# Editing a minibinder against a DUF1232 domain-containing protein

The target was a DUF1232 domain-containing protein from a Marinimicrobia bacterium.

Target sequence, possibly one domain of the protein: MDKQPEEYKLTAADIQRTEKQITEMDLTREQSILAELPLKLDELLKSSDMDNFTIELINNVSKLYNVIMSLPALHDDLKRRILYALDYFVDKDDEIPDEIPEFGYLDDLVIVRYVVDQILMENAELFQA

Starting binder, 63 residues: QERLEALKELLASLMSMYEAFKRARERGESPSPFWEEFFDFMEKDFEHILERLYEKIEEEEKQ

Co-folded model of the target and the binder:
Amino acid sequence: MDKQPEEYKLTAADIQRTEKQITEMDLTREQSILAELPLKLDELLKSSDMDNFTIELINNVSKLYNVIMSLPALHDDLKRRILYALDYFVDKDDEIPDEIPEFGYLDDLVIVRYVVDQILMENAELFQA
Amino acid sequence: QERLEALKELLASLMSMYEAFKRARERGESPSPFWEEFFDFMEKDFEHILERLYEKIEEEEKQ
Repeated sequence: MDKQPEEYKLTAADIQRTEKQITEMDLTREQSILAELPLKLDELLKSSDMDNFTIELINNVSKLYNVIMSLPALHDDLKRRILYALDYFVDKDDEIPDEIPEFGYLDDLVIVRYVVDQILMENAELFQA
Repeated sequence: QERLEALKELLASLMSMYEAFKRARERGESPSPFWEEFFDFMEKDFEHILERLYEKIEEEEKQ
């Protein structure tokens, strides 16, 4: 790996696509998405030495989970952002067809980090609960 | 050494997730039978995840 975790970022085109997909997130999928989280977390804990990519990914997922589980009356736009990121995290259909096991979650890291950073810019108080 | 500290931070994050889950369960946010199965499933998985992480931390402390 030639780069550190903090060096991976979405391109402008990726951001535009991601924002469109967030607006299209189906809020009725909340229960199924949340039900899959423990299975994915357990998979990550089993499969690696818990490198910095994986640790950061799980920490960011934890922040999003804490918000949605602690604040049931979230605005729909914010809820779509959180559910989009959590759905991306649990989704097994990655856009990268060939995987190197130590880097198989890079897309997840970048997408989840983007959503967390956007929420922090506008709603930092939500992560203090 | 740096890894051990990162694993301890991860443990705190997962414990926070578990506490948020327990508070949501106490509020009865899911009145349907489907959500009752969801809460039972999630509780068992959270306990297992925390135990596995404690084991990883103990392994790192022995090195």

All structures and binding effects here were predicted by a model, so experiments might show something different.

## The face of the binder's first helix

The first candidate changed the binder's Glu9 to Pro, Leu10 to Lys and Arg23 to Gln, and it ranked far worse than the incumbent, the best design so far and at this point the starting one. Leu10 had rested against target Ile58, while Glu9 only grazed target Asn59 and Arg23 had no lasting partner. The candidate could not be placed reliably on the target, so there were no new contacts to inspect. Two hazards were plausible: proline interrupts a helix's backbone hydrogen bonds, and lysine brought charge to a hydrophobic contact.

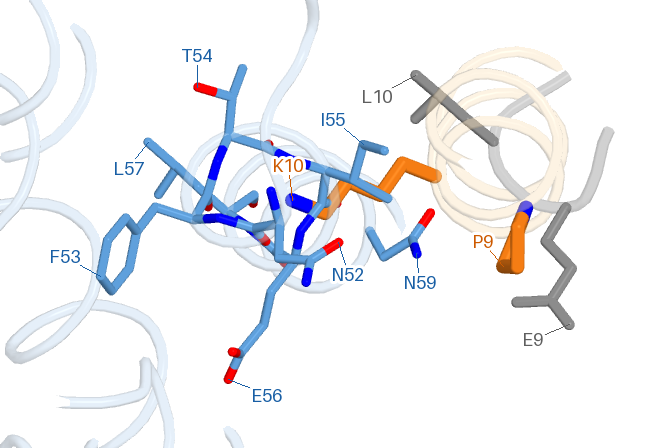
Leu10 to Lys and Glu9 to Pro, laid onto the incumbent's pose near target Ile55 and Asn59, with old side chains gray, new ones orange and target residues blue. Each close-up shows one of several predicted models, with close polar atoms joined by dashes; the description keeps to bonds found in a majority of the models.

Met17 to His, Ala20 to Met and Ile49 to Tyr together also ranked far worse. In the incumbent, Met17 lay among target Leu41, Ser62 and Tyr65, Ala20 touched target Asn66, and Ile49, on the second helix, met target Pro38, Asp42 and Leu45. No dependable complex emerged. A polar ring at position 17 or extra bulk at either of the other sites could have spoiled the fit.

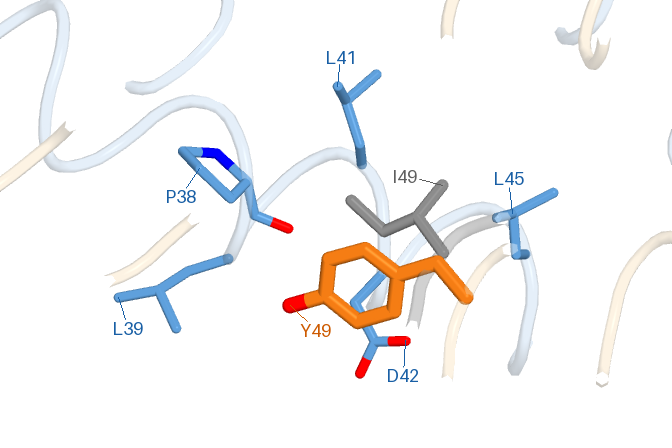
Ile49 to Tyr, laid onto the incumbent's pose beside target Pro38, Asp42 and Leu45.

A candidate combining Met17 to Gln, Phe34 to Tyr and Phe41 to Leu ranked worse. Its position on the target was uncertain. Phe34 had leaned on target Gln31 and Phe41 had only brushed target Ala35, so Met17 was the most engaged of the three. Glutamine has about methionine's reach but ends in a polar amide, which may have suited target Leu41 and Tyr65 poorly, although the other edits could have contributed.

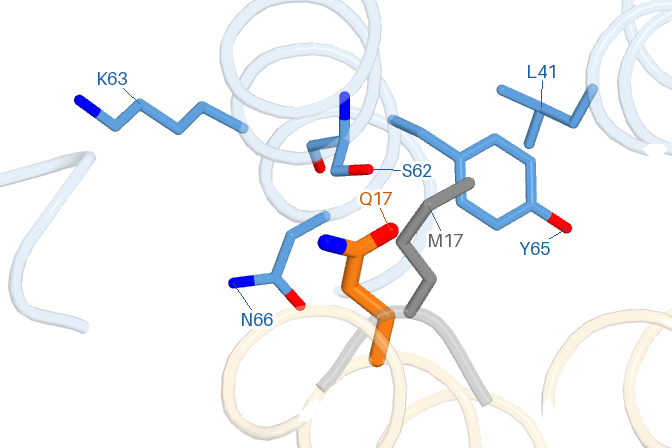
Met17 to Gln, with target Leu41, Ser62, Tyr65 and Asn66.

With Ser13 to Thr and Trp35 to Tyr, the binder ranked worse. Ser13 had hydrogen-bonded to target Asn59 and, through its backbone, to target Ser62, while Trp35 lay against target Gln31. The prediction gave no trustworthy arrangement for the candidate. Threonine keeps the hydroxyl, but its branch next to the backbone is less favorable in a helix and might have crowded this close approach. That effect could not be separated from the smaller ring at position 35.

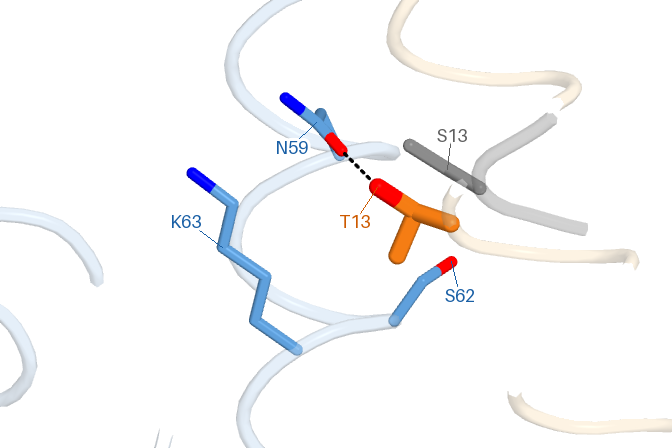
Ser13 to Thr, with target Asn59, Ser62 and Lys63.

Next came Arg3 to Gln, Leu10 to Lys and Arg23 to His, a set that ranked far worse. Arg3 had hydrogen-bonded to the backbone of target Asp49 and Met50, which a shorter glutamine might not reach, though no reliable structure was available to check. Both candidates carrying Lys10 had now fared badly. This suggested that a charge facing target Ile58 was unwelcome, but the edit was never tested alone.

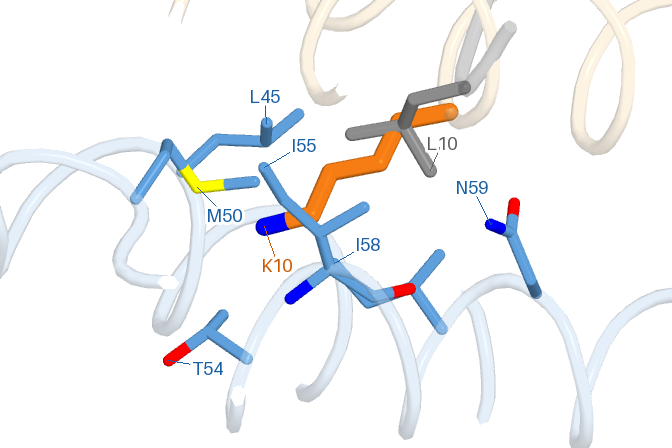
Leu10 to Lys, superimposed on the incumbent's pose among target Leu45, Met50, Ile55 and Ile58.

Changing Ser16 to Ala and Ala20 to Tyr gave a candidate that ranked far worse. Both original residues met target Asn66, the serine through a hydrogen bond and the alanine through close packing. The edits removed that serine hydroxyl and put a large ring where a methyl group had fitted. Either could explain why the candidate found no convincing placement, and the starting design remained the incumbent.

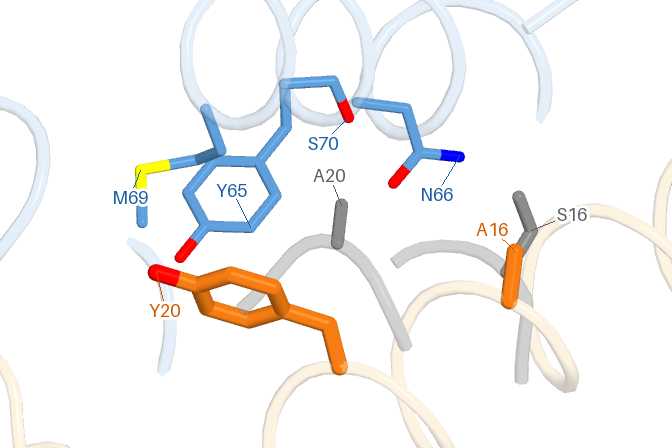
Ala20 to Tyr and Ser16 to Ala, with target Tyr65, Asn66, Met69 and Ser70.

## The rim and the patch around target Ile55

The single edit Phe41 to Tyr ranked better and was carried forward. Phe41, on the second helix, had scarcely reached target Ala35, and the tyrosine made no persistent target contact. Elsewhere, binder His48 gained a hydrogen bond to target Asp42, while binder Phe34 and Met42 lost their packing against target Gln31 and Pro38, respectively. A hydroxyl may suit an exposed rim position, but the contacts did not clearly explain the gain.

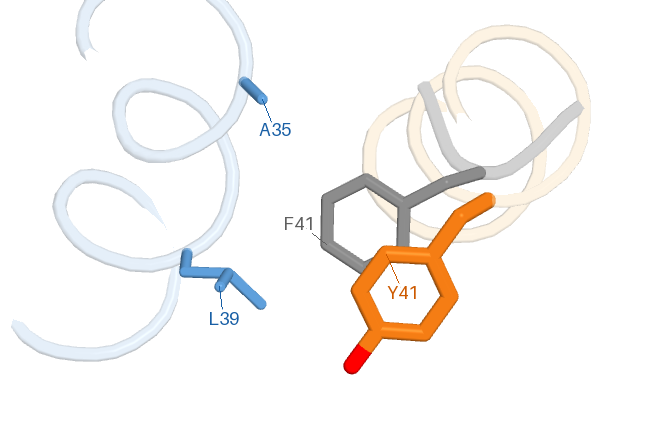
Phe41 to Tyr, with target Ala35 and Leu39.

Adding Leu10 to Ala and Arg52 to Tyr made the design rank far better, and both edits joined the incumbent. Leu10 had pressed against target Ile55 and Ile58, whereas alanine only skimmed those residues and target Leu45 and Met50. Arg52 had formed a salt bridge with target Asp42 and touched target Leu45 and Lys46; tyrosine kept just the Lys46 contact.

The surroundings shifted too. Binder Glu9 now met target Ile55, binder Met17 reached target Leu37, and the backbone of binder Phe34 hydrogen-bonded to target Gln31, while hydrogen bonds from binder His48 and Lys56 disappeared. The smaller alanine may have let the first helix settle, and tyrosine may have relieved repulsion between arginine and target Lys46. Neither edit could be credited alone.

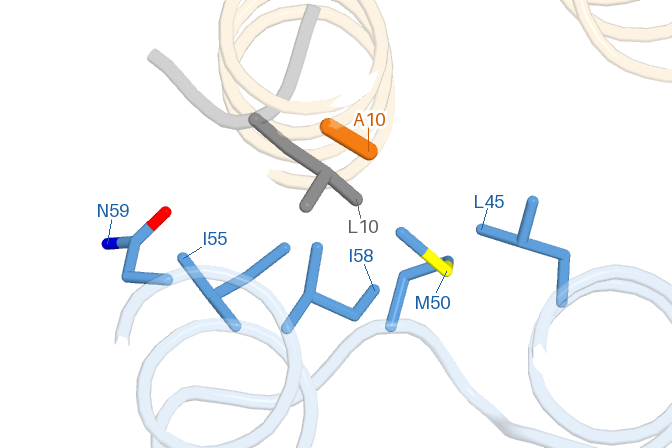
Leu10 to Ala, with target Leu45, Met50, Ile55 and Ile58.

## The hydrophobic center around target Leu41 and Leu45

On its own, Met17 to Trp ranked far worse than the new incumbent. Methionine had fitted among target Leu37, Leu41, Ser62 and Tyr65, and with tryptophan the complex was no longer well defined. Because both side chains are hydrophobic, the likely problem was shape: a slim, flexible chain can enter a space that excludes a rigid double ring.

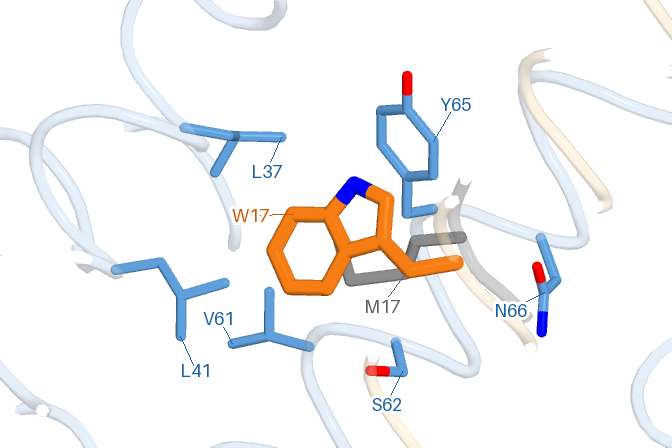
Met17 to Trp, with target Leu37, Leu41, Ser62 and Tyr65.

Another lone edit, Leu53 to Pro, ranked far worse as well. Leu53 had sat against target Leu45, and the candidate yielded no credible bound structure. Proline lacks the backbone amide hydrogen that a helix uses, so distortion of the second helix probably mattered beyond the loss of the leucine contact.

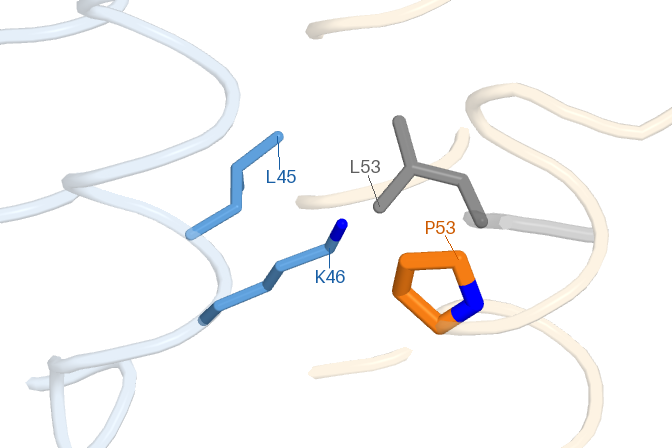
Leu53 to Pro, laid onto the incumbent's pose next to target Leu45 and Lys46.

The pairing of Met17 to Asp with Ile49 to Met ranked far worse. Ile49 had touched target Pro38 and Asp42, and the prediction was too uncertain to show what replaced those contacts. Aspartate was the stronger suspect, since it offered a short, charged group to the site lined by target Leu37 and Leu41, where shedding its water would be costly.

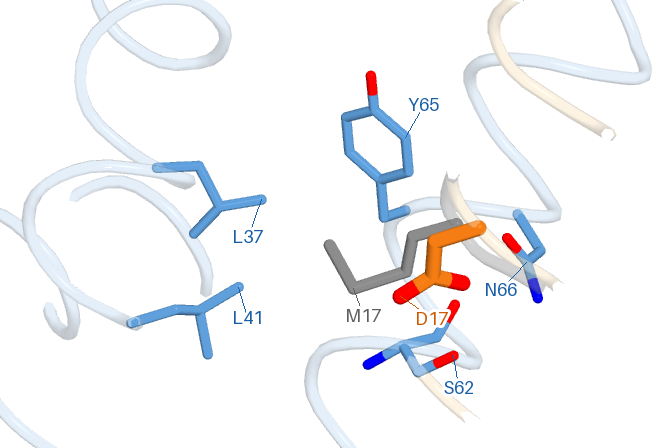
Met17 to Asp, superimposed on the incumbent's pose among target Leu37, Leu41, Ser62 and Tyr65.

## The contacts with target Asn66 and Gln31

A candidate with Ala20 to Ser, Trp35 to Met and Phe38 to Leu ranked better and became the incumbent. Ser20 preserved alanine's packing against target Asn66 and added a hydrogen bond to it. Met35 still met target Gln31, while Leu38 kept the contact with target Ala35 but not the one with Gln31. The backbone hydrogen bond from binder Phe34 was lost. A small hydroxyl beside an amide was an appealing explanation, but trimming the two aromatic residues might have helped as much.

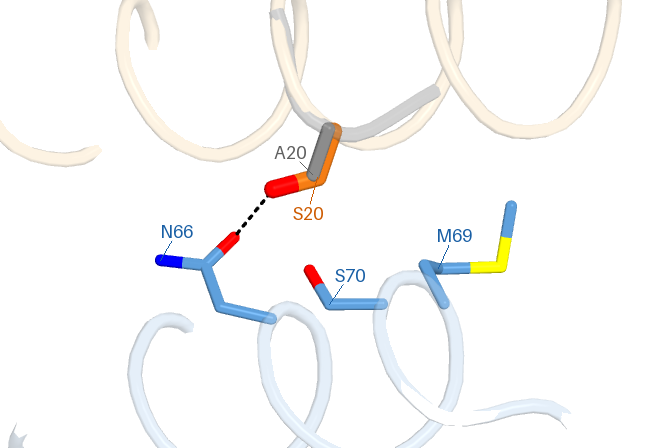
Ala20 to Ser, with target Asn66, Met69 and Ser70.

## The second helix along target Pro38 to Leu45

Leu38 to Gln, Ile49 to Leu and Leu53 to Gln left the rank about the same, so the incumbent stayed. Gln38 lost hold of target Ala35, and Gln53 only brushed target Leu45 and Met50. Leu49, however, added target Leu41 and Leu45 to isoleucine's partners, and binder Ala10 and Tyr52 picked up target Met50 and Leu45, respectively. Gains and losses in packing may have cancelled. The tolerance of Gln53 also supported the idea that proline had harmed the backbone.

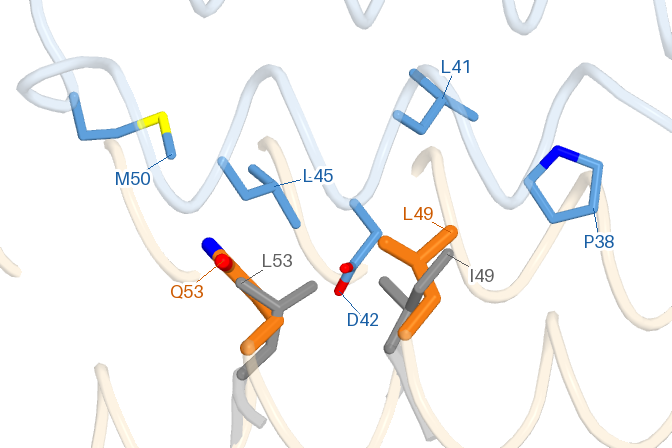
Ile49 to Leu and Leu53 to Gln, with target Pro38, Leu41, Asp42, Leu45 and Met50.

When Ser30 to Asp, Ile49 to Ala and Leu53 to Met were combined, the candidate ranked worse. Position 30, in a binder loop, had no stable target contact before or after. Ala49 retained target Asp42 but lost Pro38, while Met53 touched target Met50 as well as Leu45. Among other shifts, binder Met42 traded target Leu34 for Pro38, and binder Ser20 stopped packing against target Asn66. Alanine may have left a gap at position 49 that the new contacts did not repay.

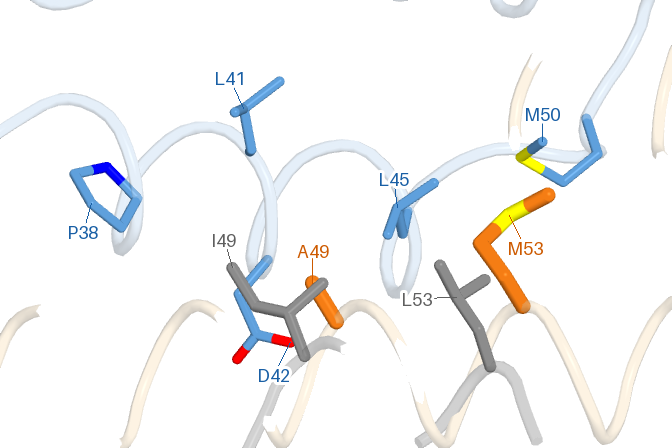
Ile49 to Ala and Leu53 to Met, with target Pro38, Asp42, Leu45 and Met50.

His48 to Arg, tried alone, ranked roughly level with the incumbent and was not kept. Histidine had no consistent target partner by this stage, and arginine merely grazed target Leu39. The position seemed too peripheral for the added length and charge to matter.

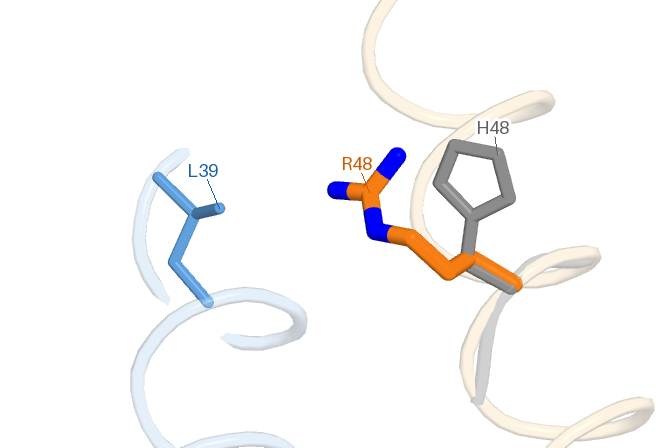
His48 to Arg, with target Leu39.

## The first helix beside target Tyr65 and Met50

The candidate bearing Met17 to Ile, Ser20 to Asp and Ile49 to Ala ranked far worse. Its bound arrangement was unresolved, and each edit had altered an established contact. Isoleucine is hydrophobic but shorter than methionine and branched, so it may have fallen short of target Leu37 and Leu41. Aspartate put a charge where serine had bonded to target Asn66, and alanine again removed the bulk that had met target Pro38.

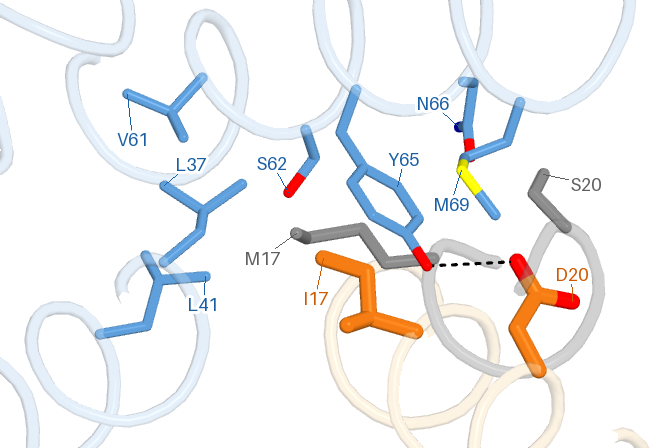
Met17 to Ile and Ser20 to Asp, with target Leu37, Leu41, Tyr65 and Asn66.

Together, Ala6 to Glu and His48 to Arg ranked worse. Glu6 lay against target Met50 and Ile55, as alanine had, Arg48 made only glancing contact with target Asp42, and binder Met42 lost target Leu34. Since Arg48 alone had changed little, glutamate was the likelier cause, perhaps because its carboxylate was poorly matched to a hydrophobic patch.

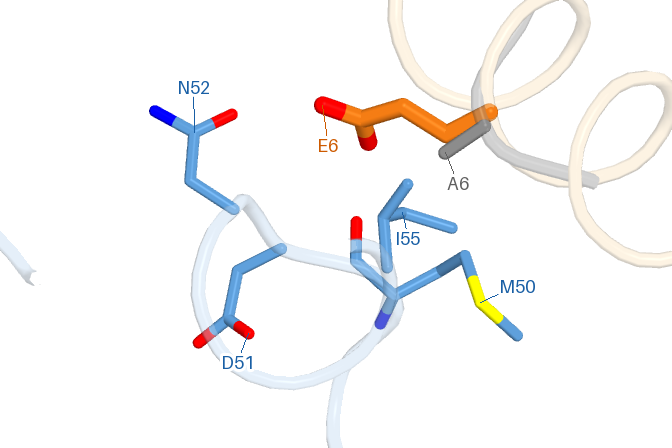
Ala6 to Glu, with target Met50, Asp51, Asn52 and Ile55.

## The interface as a whole

The best design carried Leu10 to Ala, Ala20 to Ser, Trp35 to Met, Phe38 to Leu, Phe41 to Tyr and Arg52 to Tyr. It ranked far better than the start, and its interface was predicted with confidence.

Final binder: QERLEALKEALASLMSMYESFKRARERGESPSPFMEELFDYMEKDFEHILEYLYEKIEEEEKQ

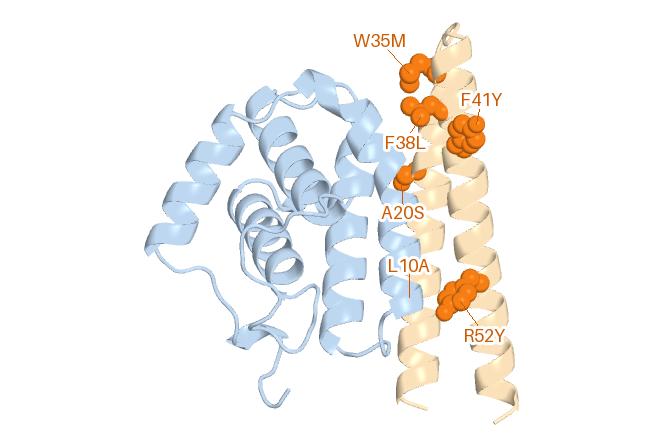
The whole final complex, with the target pale blue, the binder pale orange and side chains that differ from the start as orange spheres.

The predictions favored a slender hydrophobic side chain at binder position 17, set among target Leu37, Leu41, Ser62 and Tyr65. Every candidate that replaced this methionine ranked lower, although only tryptophan was tested alone. Around it, they favored small residues on the first helix: alanines at 6 and 10 facing target Met50 and Ile55, and serines at 13, 16 and 20 hydrogen-bonding to target Asn59 or Asn66. Binder Phe21 and Phe46 against target Tyr65, and Arg27 bonded to the backbone of target Met69, also supported the modelled interface but were never edited.

On the second helix, the predictions favored a medium aliphatic residue at 49, isoleucine or possibly leucine, against target Pro38, and a helix-compatible residue at 53 beside target Leu45. Met35, Leu38 and Tyr52, facing target Gln31, Ala35 and Lys46, were favored as parts of combined edits, while Tyr41 helped on its own without a lasting contact.

For predicted binding, the clearest things to avoid were tryptophan at 17 and proline at 53. Combined edits also argued against charge at 6, 10 or 17, bulk or charge at 20, and shrinking position 49 to alanine.